# Side-chain replacements in a nanobody against an Hcp family effector

The target is an Hcp family type VI secretion system effector from Enterobacterales.

Target sequence: MANISYLSLSGETQGLISAGCSTLDSVGNKAQPEHKDQIMVYALMHSISRSQNVNHHELIITKPVDKSSPLLAKALSDNEKMAICEFILYRTSKAGIYQPYYKINLSKARISSIDFVTPHAVLEKELEPQERIAFIYEDISWEHTLAGTNAMSKWQDRVQ

Starting nanobody, numbered sequentially along its chain: QVQLVETGGGLVQPGGSLRLSCAASGFTIERFHFGWARQVPGKGLEWVSRISYDGDTYYQDSVKGRFTISRDNAKSTVYLQMNSLKPEDTAVYYCAKLLYDRPDSVDLWGQGTQVTVSS

Predicted starting complex, target first:
Amino acid sequence: MANISYLSLSGETQGLISAGCSTLDSVGNKAQPEHKDQIMVYALMHSISRSQNVNHHELIITKPVDKSSPLLAKALSDNEKMAICEFILYRTSKAGIYQPYYKINLSKARISSIDFVTPHAVLEKELEPQERIAFIYEDISWEHTLAGTNAMSKWQDRVQ
Amino acid sequence: QVQLVETGGGLVQPGGSLRLSCAASGFTIERFHFGWARQVPGKGLEWVSRISYDGDTYYQDSVKGRFTISRDNAKSTVYLQMNSLKPEDTAVYYCAKLLYDRPDSVDLWGQGTQVTVSS
């Protein structure tokens, strides 16, 4: 079973955008106290590819509607630069210990798009509102925190 | 322009009190963490206190019960109330804006204010 990933997000103007996002007031009965100031990330999709040079693409996440949702909209509208944009992936060890194992960090990230969806209230009753957030960035870094490997890459043509 | 400006330092006798202020300009402080560090002459920088965006506080053992960190988001100001001052508290005090609520995450330092505790 896949574990939810978490995003720590701070904007240069708005401060800690992920503040309180995994609390009862934010996500209701899905609250996760140990992740209080992080955004729940249901899905993360990112690709880089190579033809002659490395090609970076937007990093896209799917998240519930939470306290960050209006702040993300403002960050997009104002083209706000992110001071922190760190994703942490979690797994359950053989001993049953819930632990972080992988980090993705975006440097000088900006929000490039937001797609907000409320599902059909009658036909899709078991689904909940969620949104898709796309990030562009100057640098991306990856770290496997248990194995101790890391790397980084630049997006040379990113619009500032 | 984004900056932090400390005021309230000065000369005080042992046992006295001072209140340091850290005025933030160019940003709102609501969702930022802050701290106070001090530079003791001839020694390294040491952390004194921190306050999270939502008001949780931390104090170094030597100042617990004597110093109180607080914040006033409406005035964009962070305070350090220093009571029962000792000569060992003599230092330049710096306000810091923190990216995380921990000491290794400073985003911005203030200019510092001198506190001298002497007879």

All structures and binding effects below are computed, not measured.

## R31→I

The first variant puts isoleucine at position 31 in the nanobody's CDR1. The original arginine touches target G15, L16, A19 and L71. Its side chain hydrogen-bonds to the backbone of target Q14, and its backbone to that of L16.

The modelled interaction gets much weaker, and the starting design remains the running best. No reliable binding pose emerges, perhaps because isoleucine has neither arginine's reach nor its side-chain hydrogen-bond donors.

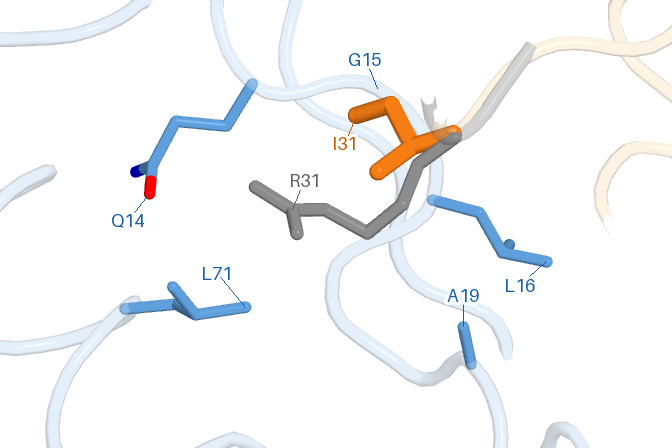
R31→I on the earlier design's pose, with the old side chain in gray, the new in orange, and target Q14, G15, L16, A19 and L71 in blue. The close-ups each come from a single predicted structure, whose polar contacts are dashed; the discussion ignores those that don't recur across predictions.

## L99→Y

In CDR3, tyrosine replaces L99, which rests against target I84.

This is predicted to be beneficial, and the variant becomes the running best. Y99 touches target E12 and A83, and its backbone hydrogen-bonds to S10. The nanobody's Y100 trades target I84 for L16 and S8, hydrogen-bonding to the latter. The broad ring may cover this partly polar surface better while repositioning the loop.

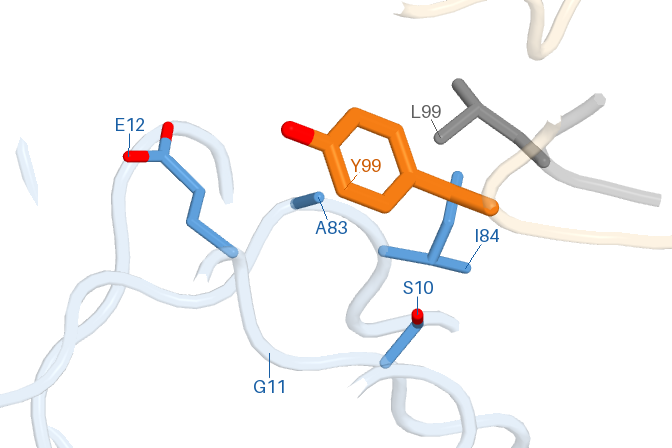
L99→Y beside target S10, E12, A83 and I84.

## R31→Y

With Y99 carried forward, tyrosine takes the place of the nanobody's R31, which contacts target Q14, G15, L16 and L71.

The modelled interface deteriorates sharply, so arginine stays. The nanobody cannot be placed with confidence. Tyrosine can donate a hydrogen bond, but its rigid ring probably cannot follow arginine's flexible path.

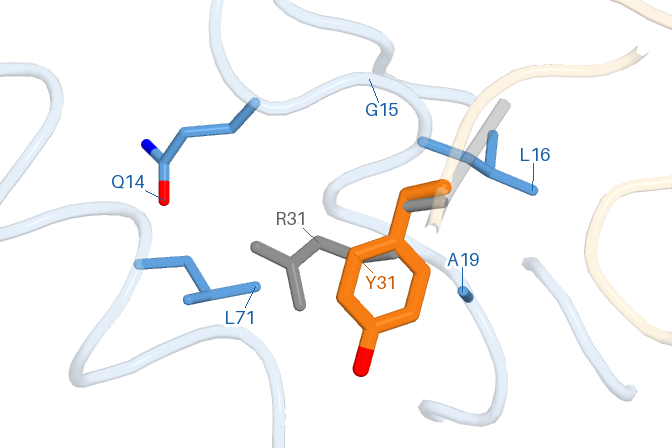
R31→Y near target Q14, G15, L16 and L71.

## F32→M

F32 in CDR1 lies against target Q14 and G15. Here it becomes methionine.

The replacement is predicted to be strongly deleterious and is dropped. No dependable pose is found. Glycine leaves the target's backbone exposed, and a flat ring plausibly covers it better than a flexible chain does.

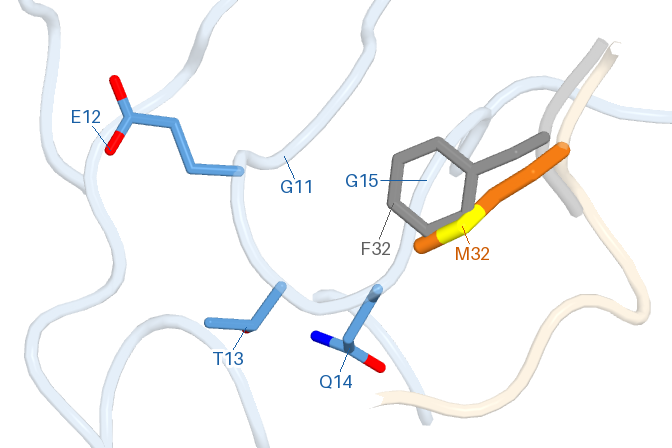
F32→M alongside target residues G11 to G15.

## F32→Y

Tyrosine adds a hydroxyl to the nanobody's F32, the ring lying on target Q14 and G15.

The result is a far weaker modelled interaction, and F32 is retained. With the pose uncertain, contacts offer no explanation. The hydroxyl may lack room or a hydrogen-bond partner.

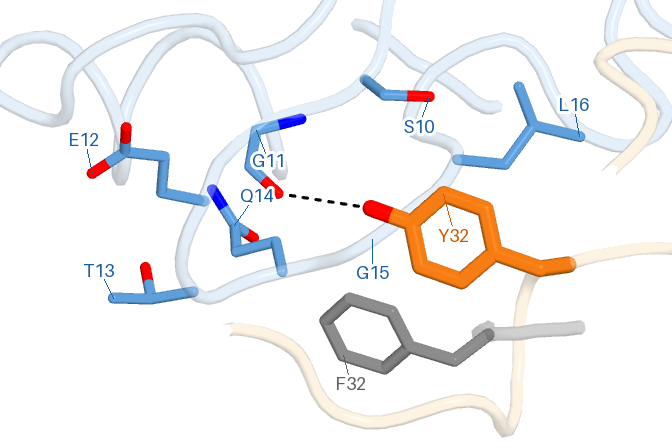
F32→Y alongside target residues S10 to L16.

## D101→Y

This variant introduces tyrosine at D101, a CDR3 residue with no consistent target contact.

The modelled interface deteriorates greatly, leaving the running best unchanged. The variant has no well-defined pose, and lost contacts of the aspartate cannot account for that. D101 might instead help shape the loop.

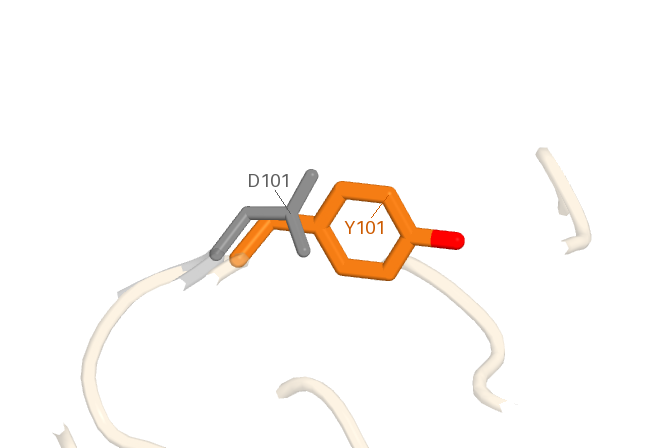
D101→Y, with no target residue near enough to be shown.

## R31→D

Aspartate reverses the charge of the nanobody's R31, which hydrogen-bonds to target Q14 and L16 and also touches G15 and L71.

A strongly deleterious effect is predicted, and the variant is set aside. Its placement is unresolved. Aspartate is probably too short for this patch, and its carboxylate cannot donate a hydrogen bond to a backbone carbonyl.

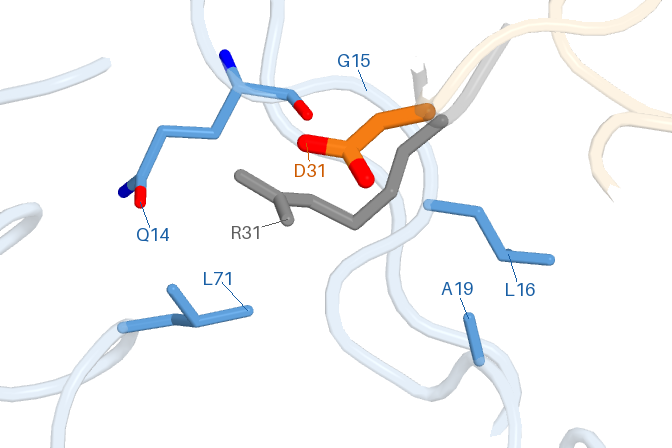
R31→D superimposed on the earlier pose, with target Q14, G15, L16 and L71.

## R31→F

Phenylalanine now stands in for the nanobody's R31 against target Q14, G15, L16 and L71.

The modelled interaction weakens markedly, so R31 is kept. No convincing pose results. The ring offers hydrophobic surface, which apparently does not make up for arginine's reach and hydrogen bonding.

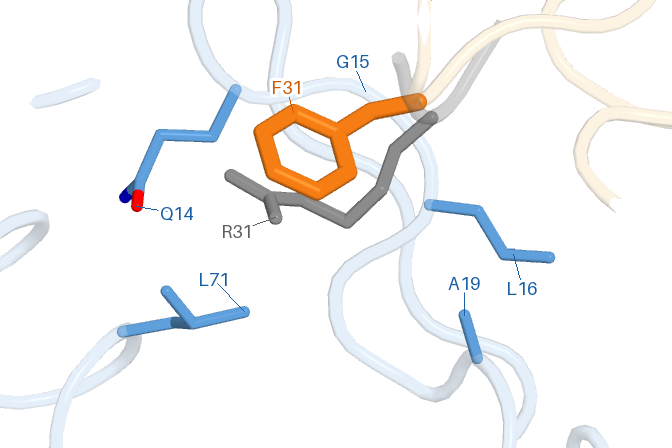
R31→F superimposed on the earlier pose, with target Q14, G15, L16 and L71.

## Y99→V

The nanobody's Y99 touches target E12 and A83 and bonds through its backbone to S10. This variant makes it valine.

Valine is predicted to be highly deleterious, and tyrosine stays. There is no trustworthy pose to inspect. A short side chain that branches next to the backbone may both lose the ring's contacts and constrain the loop.

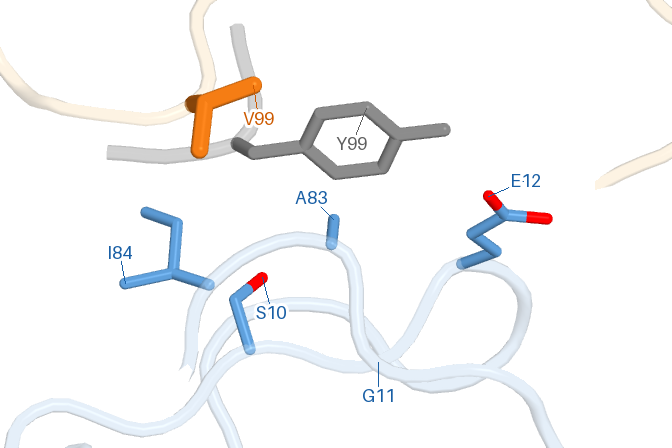
Y99→V beside target S10, E12, A83 and I84.

## Y99→G

Glycine at nanobody position 99 removes the side chain that meets target E12 and A83.

The modelled interface deteriorates, and the running best holds. G99 makes no lasting contact. The nanobody's Y100 leaves target S8 for S10 and G15, while its R31 gains target A19. Losing the ring is the likely cost, though glycine may let the loop adjust more readily than valine does.

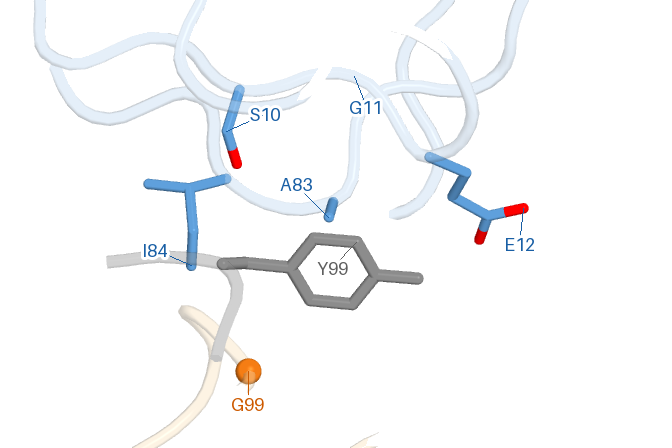
Y99→G beside target S10, E12, A83 and I84.

## F32→N

Asparagine places a small polar amide where the nanobody's F32 meets target Q14 and G15.

The modelled interaction becomes much weaker, and the replacement is discarded. As with methionine and tyrosine, no pose is secure. Together, the three suggest a snug site suited to an unsubstituted, nonpolar ring.

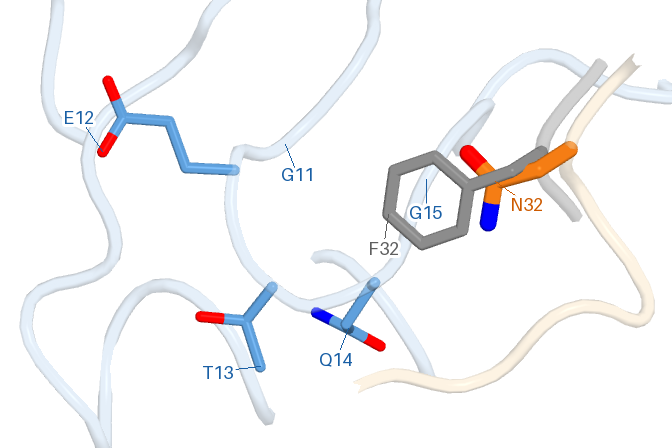
F32→N alongside target residues G11 to G15.

## H33→F

H33 in CDR1 only grazes target L16. Phenylalanine replaces it.

The modelled interface improves greatly, making this variant, with both F33 and Y99, the running best. F33 sits against target L16, and the nanobody's Y53 gains a hydrogen bond to target K36, although its Y100 loses target S8. A larger, nonpolar ring probably suits leucine better than polar histidine does.

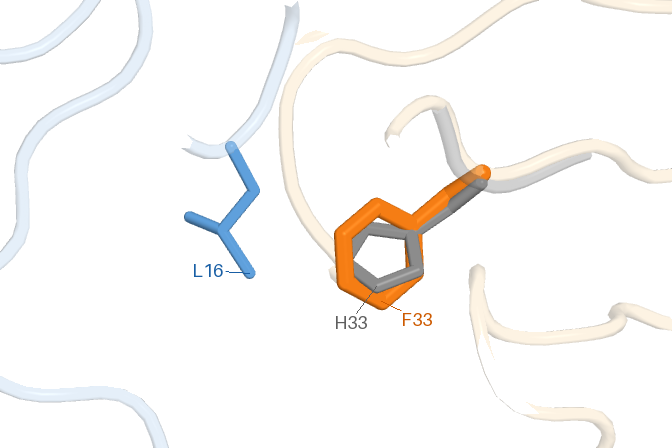
H33→F next to target L16.

## R31→V

With F33 in place, valine replaces the nanobody's R31, which still contacts target Q14, G15, L16 and L71.

This is predicted to be strongly deleterious and is not carried forward. V31 touches target Q14 and G15 but loses L16, L71 and both hydrogen bonds. Elsewhere in the nanobody, F32 loses target Q14, while Y100 gains target S8 and R102 gains target I84. Valine seems too short to span the patch.

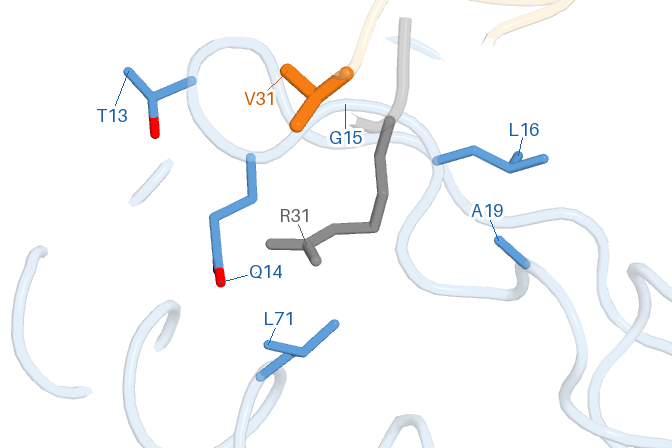
R31→V near target Q14, G15, L16 and L71.

## R31→F with F33 present

Phenylalanine again replaces the nanobody's R31 at target Q14, G15, L16 and L71, this time in the design carrying F33.

The modelled interaction gets weaker, so arginine remains. F31 touches target G15, L16 and A19 and keeps the backbone bond to L16, but loses the Q14 bond and the L71 contact, which likely explains the setback. The penalty is smaller than before, possibly because F33 helps hold the pose.

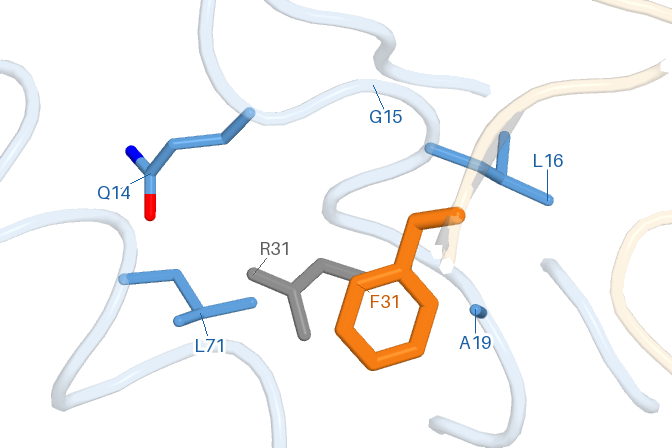
R31→F near target Q14, G15, L16, A19 and L71.

## Y99→D

The nanobody's Y99 now touches target E12, A83 and I84, with its backbone bonded to S10. Here it becomes aspartate.

The predicted effect is deleterious, and Y99 is retained. D99 keeps the S10 bond and the A83 contact but loses E12 and I84, while the nanobody's Y100 regains target S8. Reduced coverage and a negative charge near target E12 may both contribute.

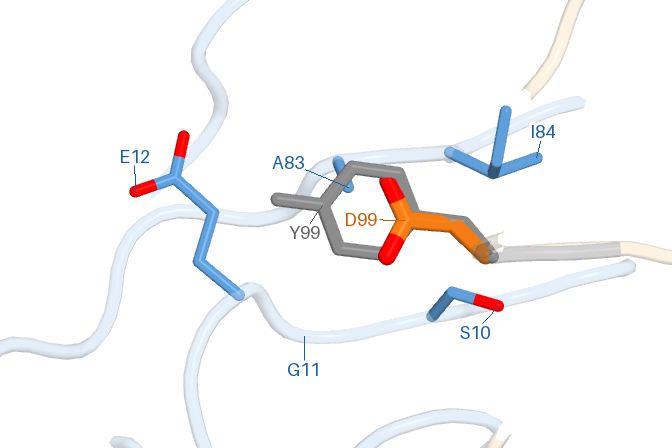
Y99→D beside target S10, E12, A83 and I84.

## The resulting design

The best design overall combines H33→F and L99→Y. Its modelled interaction is much stronger than the starting design's, and its interface is predicted with confidence.

Final sequence: QVQLVETGGGLVQPGGSLRLSCAASGFTIERFFFGWARQVPGKGLEWVSRISYDGDTYYQDSVKGRFTISRDNAKSTVYLQMNSLKPEDTAVYYCAKLYYDRPDSVDLWGQGTQVTVSS

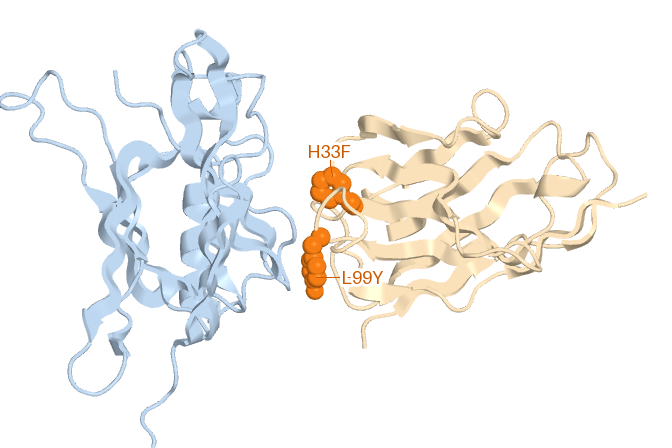
The whole final complex, with the target in pale blue, the nanobody in pale orange, and the side chains from H33→F and L99→Y as orange spheres.

## What this target wants from a binder

The predictions favor a CDR1 fitted closely to the target loop from T13 to L16. Nanobody position 31 does best with arginine, which bonds to the loop's backbone and reaches target L71. Positions 32 and 33 do best with phenylalanine, one covering target T13 to G15 and the other meeting L16.

In CDR3, the predictions favor tyrosine at position 99, spanning target E12, A83 and I84. Nearby, Y100 touches target L16 and I84, and R102 forms a salt bridge with target E86. In CDR2, Y53 lies on target L16 and A19 and hydrogen-bonds to G20, K36 and D37, while D54 pairs with target K36 despite the like charge of D37 nearby. Y53, D54, Y100 and R102 are never varied, so their value is inferred from contacts alone.

The predictions argue against branched, acidic or aromatic replacements at nanobody position 31, even conservative changes at 32, and small or acidic residues at 99. They also disfavor tyrosine at 101, a reminder that a residue can matter without steadily touching the target.